Designing a nanobody against ribonuclease H

The starting design is a nanobody modelled with its CDR2 loop along a strand of ribonuclease H and its CDR3 loop against a neighbouring helix.

Target: MSSACVQRGTTRGACRRAHRAVCELRPDPGAVTATVIAYTDGACSGNPGAGAWAYRLEWPDGTVDEAVGGDVQTTNNREELKAVREALRAVRARVGVDSSWRIVVRTDSMGVINWLTGAWKRKKNLDLYPEIDALVDPRVRFEYVRGHSGEPGNERVDLLAVEETQRMVGARTASGGEP

Starting nanobody: QVQLQESGGGLVMTGGSLRLSCAVSGRTSSVKATAWFRQAPGKEREFVSGMVLKVNFVYSADSVKDRFTISRDKTKNTVYLQMNSLKPEDTAVYYCAALEKFDMKYFEKESAYDYWGQGTQVTVSS

Predicted complex (target, then binder):
């Protein structure tokens, strides 16, 4: 059980170190940037059908954060967009608006690229775009990666999305379609 | 009505670095994306790296994606290609290109590009 650092009455040097060293050590040199890589993917069984989104964040300190979320009735394109939204939410939660960060979002979805750049008119999933547009600030850069091309981060999020989609299919069938 | 002028080419040793610049002038508001292509002697011109301006989107060919970085200085209307860890096979004439209608499906195709620079030579020696 991972109760290594209890927030109440912290006595470990790690908690002390975070409290003091970070606050007082040095001014930000201004020239140093840090980059987080966000891999995103969505999957759907049938289209529409059960599906899921996934992301993998690779932080400069070597930390990796992964997340998934399932939907019992969705589309592949919707999950691709949700993956981007959720990845950017998670990055924002950690780095706020700190302009010294760079955020790279990698997707294998031509649709995500074309809808976010304006190459294609947005006709569906209109509820998602206001927040995505607000999260896409000057620190964010999108990169396209070919699906199933051997890119490990992309292959990992594909697996996560497919596995969660399979769980959603199973849950839908077992409960008689009521999530 | 859009003009592109490349600069920064030259001779560099294997493993070295070089930064290419592409100055974009004229009706710059019509440009949706820019890219670098290259043509080695005896080869067809191939896509290297490109970017879209509205949403900071970048895409690079597999052969260079870990070594080359495209970027832009919006205040100067200039696009850059930072080339690191250069290899002899990177020897080519590098062309800057721009397009007015972006679609990811056609982004790597030279026929999608409306405007072209004259090219700048990059030579990587051993």
């Amino acid at each position: 059980m991972s109760s290594a650092c209890v927030q109440r009455g912290t006595t470990r040097g790690a908690c002390r170190r975070a409290h003091r060293a970070v606050c007082e050590l040095r001014p930000d040199p201004g020239a140093v940037t840090a980059t987080v890589i966000a891999y995103t993917d969505g999957a759907c069984s049938g289209n529409p059908g059960a599906g899921a989104w996934a992301y993998r964040l690779e932080w400069p300190d070597g930390t990796v954060d992964e997340a998934v979320g399932g939907d019992v009735q969705t589309t592949n394109n919707r999950e691709e967009l949700k993956a981007v939204r959720e990845a950017l939410r998670a990055v924002r939660a950690r780095v706020g608006v700190d302009s010294s960060w760079r955020i790279v979002v990698r997707t294998d979805s031509m649709g995500v690229i074309n809808w976010l750049t304006g190459a294609w008119k947005r006709k569906k999933n209109l509820d998602l775009y206001p927040e995505i547009d607000a999260l896409v600030d000057p620190r964010v850069r999108f990169e396209y990666v070919r699906g199933h091309s051997g890119e490990p981060g992309n292959e990992r999020v594909d697996l996560l999305a497919v596995e969660e989609t399979q769980r959603m299919v199973g849950a839908r069938t077992a409960s008689g379609g009521e999530p | 009505q859009v003009q592109l002028q490349e600069s920064g080419g030259g001779l560099v040793m294997t493993g070295g670095s070089l930064r290419l610049s592409c100055a974009v002038s004229g009706r710059t508001s019509s440009v949706k994306a820019t890219a670098w292509f290259r043509q080695a002697p005896g080869k067809e011109r191939e896509f290297v790296s490109g970017m879209v301006l509205k949403v900071n989107f970048v895409y690079s060919a597999d052969s260079v994606k870990d070594r080359f970085t495209i970027s832009r200085d919006k205040t100067k209307n200039t696009v850059y290609l930072q080339m690191n860890s250069l290899k002899p096979e990177d020897t080519a004439v590098y062309y800057c290109a721009a397009l007015e209608k972006f679609d990811m499906k056609y982004f790597e195709k030279e026929s999608a590009y409306d405007y072209w620079g004259q090219g700048t030579q990059v030579t990587v020696s051993s």

All structures and binding effects described here come from computational prediction, not from experiments. Residues are numbered sequentially along each chain, without an antibody scheme.

In CDR2, N56 and V58 form backbone hydrogen bonds with target F142, while V55 and F57 lie against it. In CDR3, F102 and M104 cover target I113, D103 hydrogen-bonds to target N114 and W120, and E108 makes a salt bridge with target R146. Each trial changes the nanobody and is compared with the best design so far, called the reference.

What do F57L and A112S do to the starting design? Predicted affinity increases, and this becomes the reference. The smaller leucine keeps target I113 and F142 but gives up E143 and Y144. Binder V58 gains a backbone hydrogen bond with Y144, perhaps because removing the ring lets the strands approach, and binder K54 replaces V55 against target T117. Position 112 makes no lasting contact, though it may contribute.

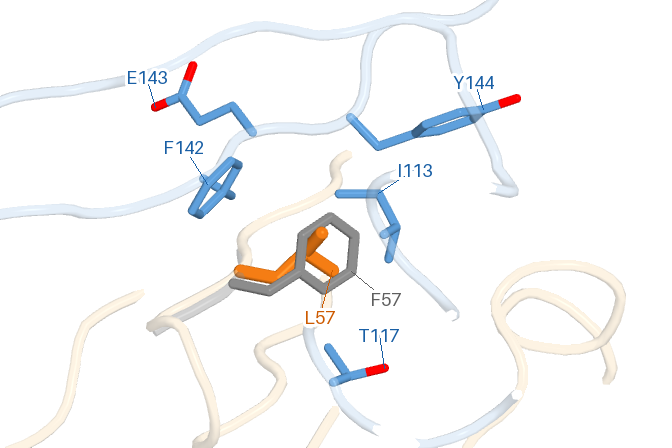
F57L is shown near target I113, F142 and Y144, with the old side chain gray, the new one orange and target residues blue. Each close-up shows one of several predicted models, with close polar atoms joined by dashes; some don't hold up in repeat predictions, and the text doesn't count them.

How does K105E fare with K109R? The predicted effect is strongly negative. Binder K105 only grazes target M110, K109 has no stable contact, and the variant cannot be placed reliably. Those contacts do not explain the loss.

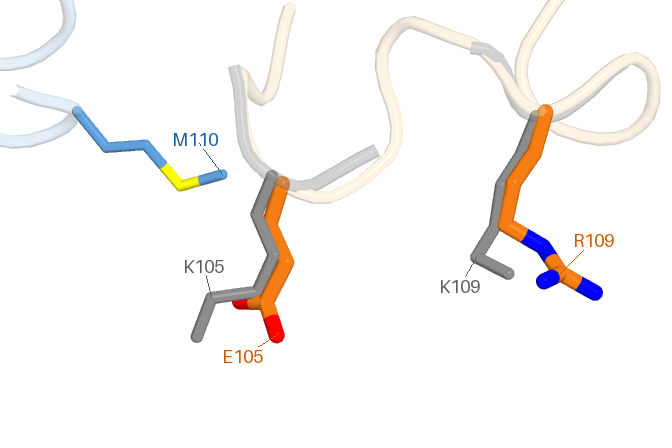
K105E and K109R are overlaid on the earlier pose near target M110.

What if K105E comes with L99I instead? Predicted affinity again decreases sharply, with no dependable binding pose. Binder L99 has no regular target partner. Suspicion falls on the shared charge reversal, but neither trial tests it alone.

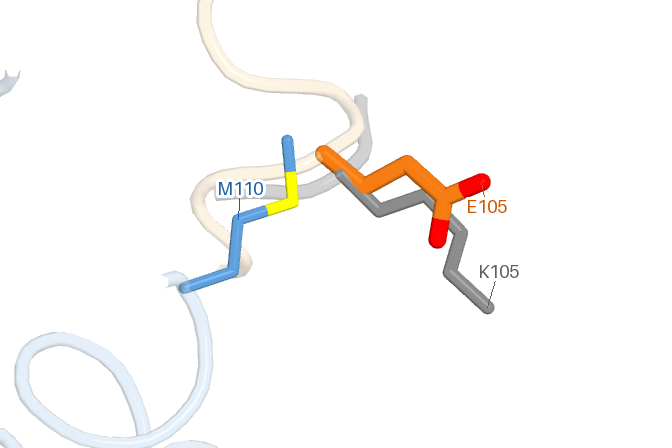
K105E is shown beside target M110.

What follows from Y59T and K105L? The variant is predicted to bind more weakly. In the reference, Y59 rests on target Y144 and hydrogen-bonds to R146, whereas the short threonine hardly reaches Y144. Binder L105 now packs against target M110, and binder D62 pairs with R146, but these gains apparently cannot replace the ring.

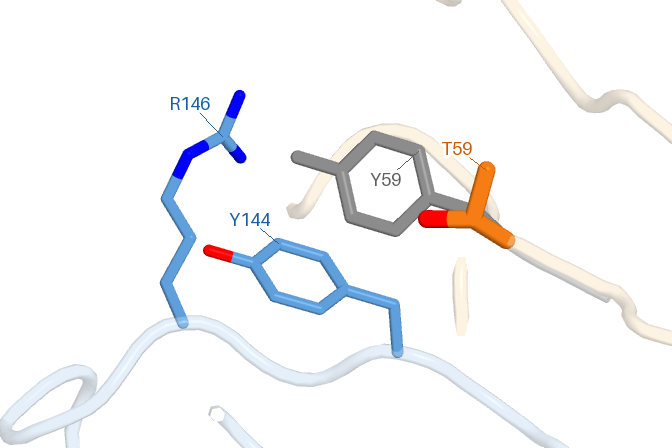
Y59T is shown with target Y144 and R146.

How do K32V and K105R compare with the reference? Their predicted effect is strongly negative, and the pose becomes uncertain. Binder K32 has no lasting contact, and arginine preserves the charge at 105, so the cause is unclear.

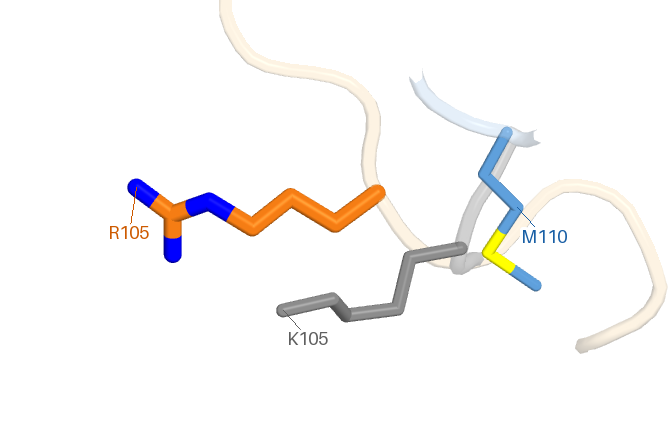
K105R is overlaid on the earlier pose beside target M110.

What happens with T34I and S112A? Predicted affinity decreases greatly, leaving no reliable pose. Neither binder residue touches the target consistently in the reference. An effect on loop support is possible, but the larger side chain at 34 cannot be separated from the return to alanine at 112.

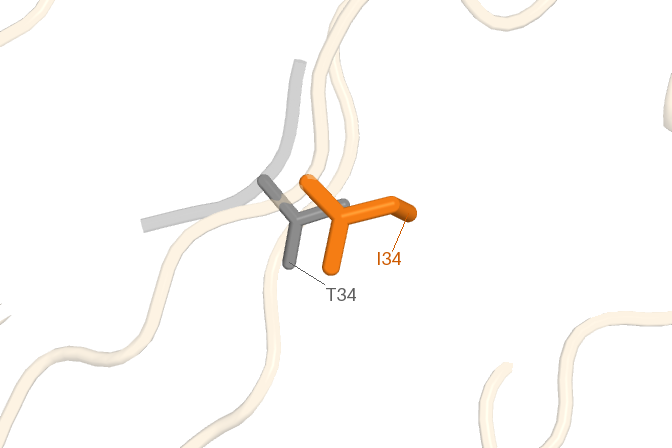
T34I is shown with no target residue close enough to draw.

What does pairing L53F with K105E do? This variant is predicted to bind more tightly and becomes the reference. Glutamate settles against target M110, which lysine only brushes, and binder F102 picks up target A119, a contact also seen at the start. Position 53 has no steady contact before or after. K105E is evidently tolerated in some combinations, so charge alone cannot explain the earlier losses.

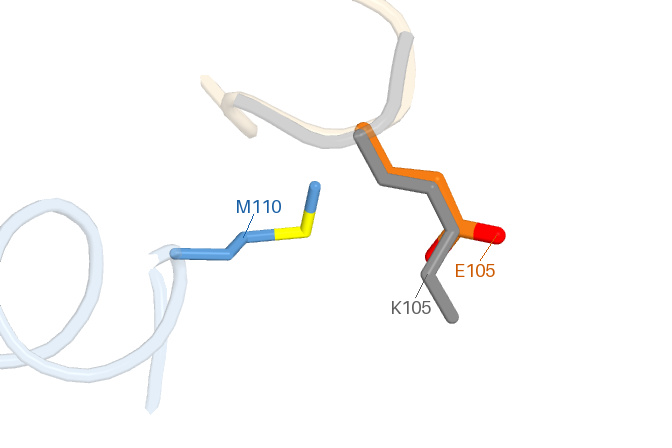
K105E is shown next to target M110.

How does the new reference respond to Y59R and F102L? Predicted affinity decreases steeply, and no convincing pose emerges. Two binder rings disappear: Y59 from target Y144 and R146, and F102 from target I113, T117 and A119. Lost packing or repulsion between the new arginine and R146 could be responsible.

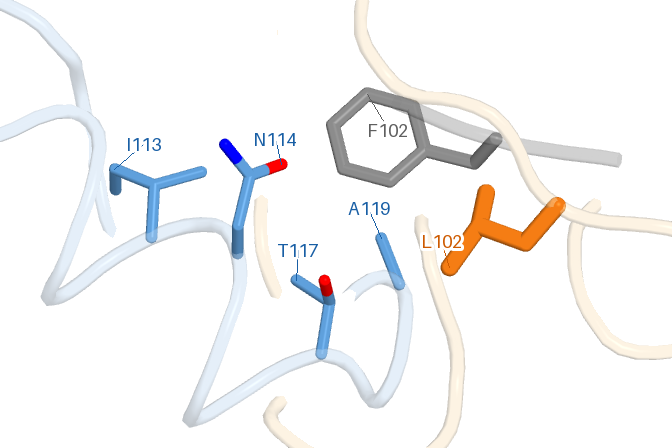
F102L is shown with target I113, N114, T117 and A119.

What about S29D and A33G, both in CDR1? The predicted effect is positive, and both are carried forward. Neither position holds a target contact before or after. Aspartate adds negative charge and glycine frees the backbone, so any benefit is presumably indirect.

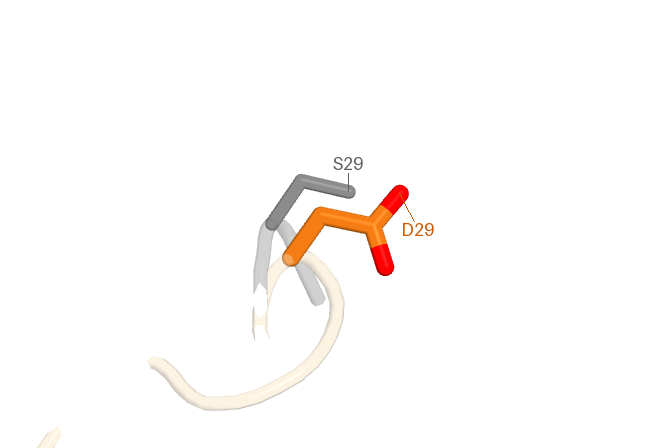
S29D is shown without any target residue in drawing range.

What do V58H and F102N do? Predicted affinity decreases greatly, and the pose is uncertain. In the reference, binder V58 lies against target R141 and shares backbone hydrogen bonds with F142 and Y144, while binder F102 covers the target helix. Histidine may suit the strand less well than valine, and polar asparagine is probably a poor substitute for a hydrophobic ring.

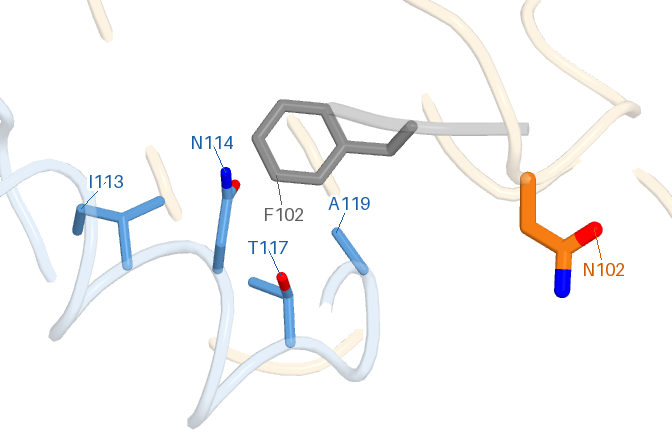
F102N is overlaid on the earlier pose near target I113, T117 and A119.

What results when L99I and K109R come together in CDR3? The variant is predicted to bind far more weakly and lacks a trustworthy pose. Both changes are conservative, and neither original residue engages the target steadily, so the contacts offer no explanation.

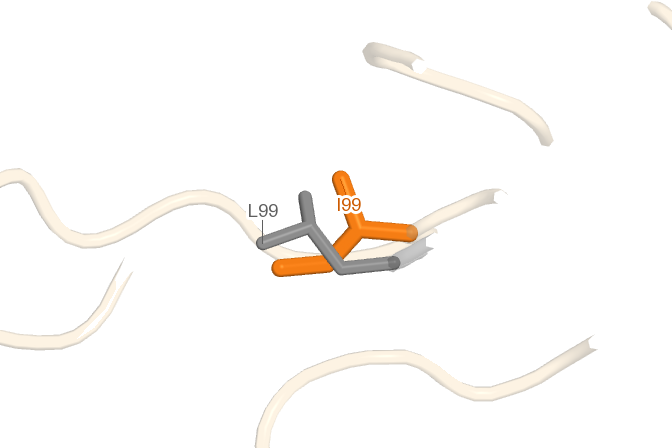
L99I is shown with no target residue near enough to draw.

What if T34V and Y59H accompany L99I and K109R? Predicted affinity increases, and all four enter the reference. Histidine keeps a ring against target Y144, although the hydrogen bond to R146 goes, as does binder V58's backbone bond with Y144. The other three positions make no stable contact. The contacts do not explain the gain, but context clearly matters.

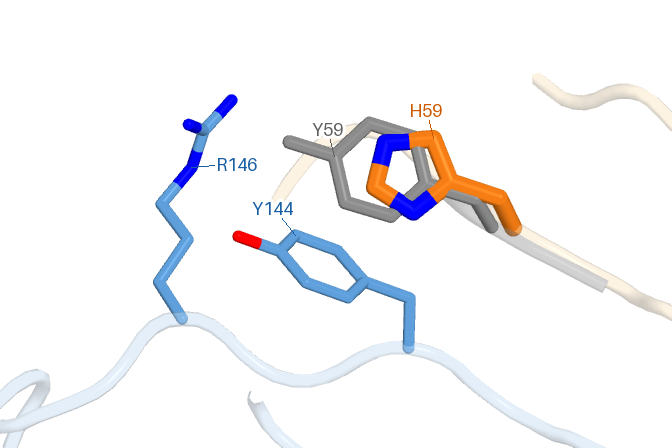
Y59H is shown with target Y144 and R146.

How do M104I and F107W fare? The predicted effect is negative. Isoleucine retains methionine's contacts and adds packing against target N114, while position 107 stays unengaged. However, binder F102 loses target A119, and binder K54 approaches target R122, where like charges may repel.

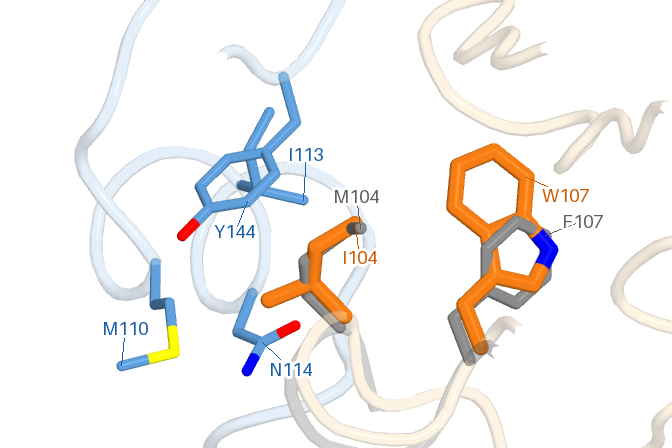
M104I and F107W are shown with target M110, I113, N114 and Y144.

What comes of V52Y and V58R? The variant is predicted to bind much more weakly, with no settled pose. In the reference, binder V52 only skims target T117, and V58 rests on target R141. Tyrosine may crowd the interface, and arginine would put a positive charge beside another.

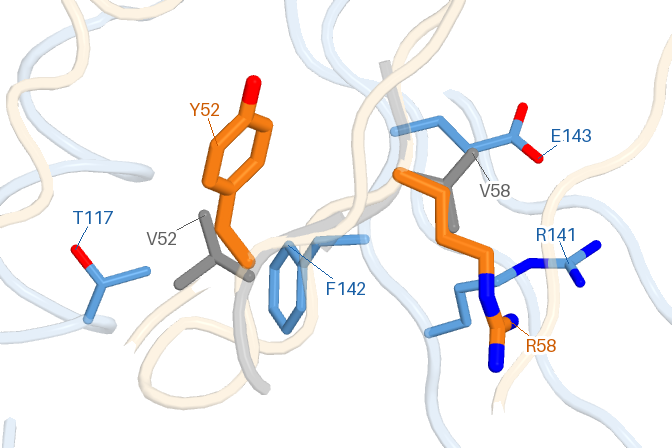
V58R and V52Y are overlaid on the earlier pose near target T117, R141 and F142.

What is the effect of F102K with E108R? Predicted affinity decreases sharply, and the variant cannot be placed with confidence. Lysine would bring charge against hydrophobic target I113, while arginine would turn the salt bridge with target R146 into repulsion. Either could account for the loss.

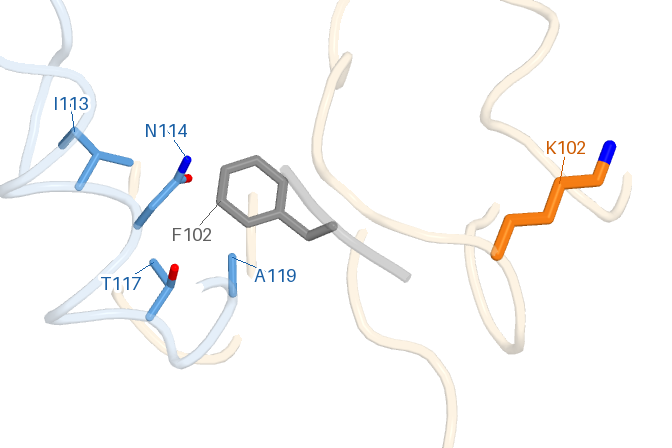
F102K is overlaid on the earlier pose near target I113, T117 and A119.

How does CDR2 take N56T and L57D? The predicted effect is strongly negative, with no reliable pose. In the reference, binder N56 hydrogen-bonds to the backbones of target V140 and F142, and binder L57 lies against target I113 and F142. Threonine may miss the V140 bond, and burying aspartate among hydrophobic residues is probably costly.

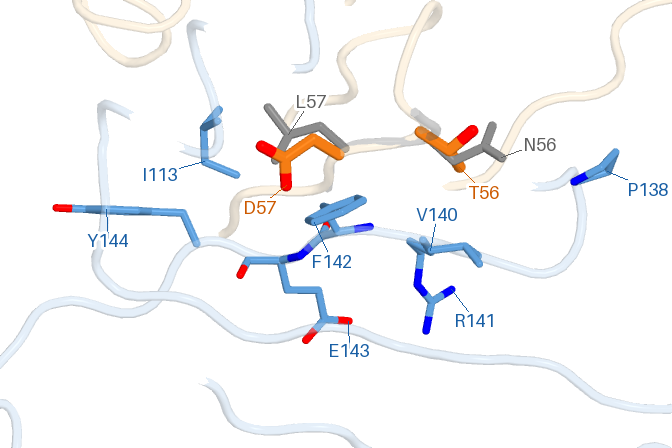
L57D and N56T are overlaid on the earlier pose near target I113, V140 and F142.

What do V55I and E105R bring? Predicted affinity increases, and both are kept. Isoleucine retains target L116, V136 and F142 and adds T117, while arginine keeps target M110 and reaches W120. The extra packing plausibly outweighs binder F102's loss of target A119, though neither change is isolated.

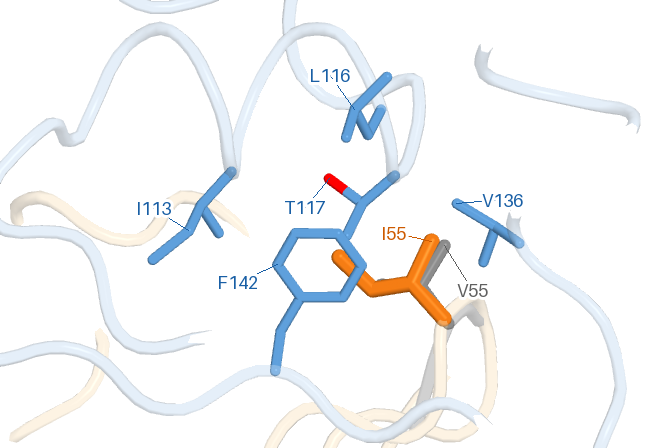
V55I is shown with target L116, T117, V136 and F142.

This last variant is the best overall, with a confidently modelled interface, and is predicted to bind far more tightly than the start. It carries S29D, A33G, T34V, L53F, V55I, F57L, Y59H, L99I, K105R, K109R and A112S.

Final nanobody: QVQLQESGGGLVMTGGSLRLSCAVSGRTDSVKGVAWFRQAPGKEREFVSGMVFKINLVHSADSVKDRFTISRDKTKNTVYLQMNSLKPEDTAVYYCAAIEKFDMRYFERESSYDYWGQGTQVTVSS

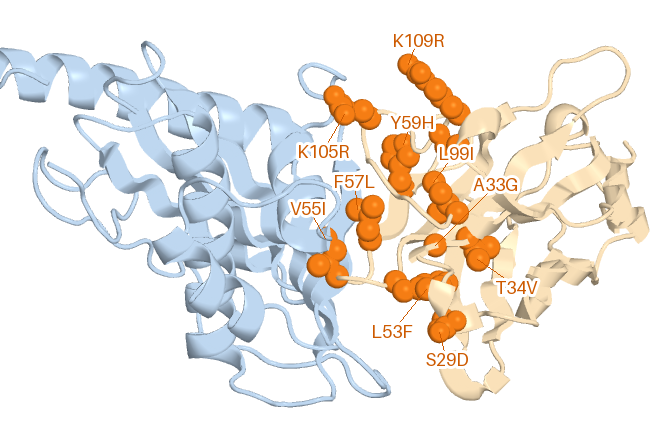
The final complex shows the target in pale blue and the binder in pale orange, with side chains that differ from the start as orange spheres.

The predictions favor a binder whose residues 55 to 58 pair with the target strand around F142, with hydrophobic side chains at 55 and 57, asparagine at 56 and valine at 58. Along the target helix they favor the binder's aromatic F102, hydrogen-bonding D103, flexible M104 and a side chain at 105 that reaches target M110. Every reference also keeps a ring at 59. Since the changes always come in groups, these preferences are inferences. The predictions argue against charge at binder positions 57 and 102, smaller side chains at 102, and positive residues facing target R122, R141 or R146.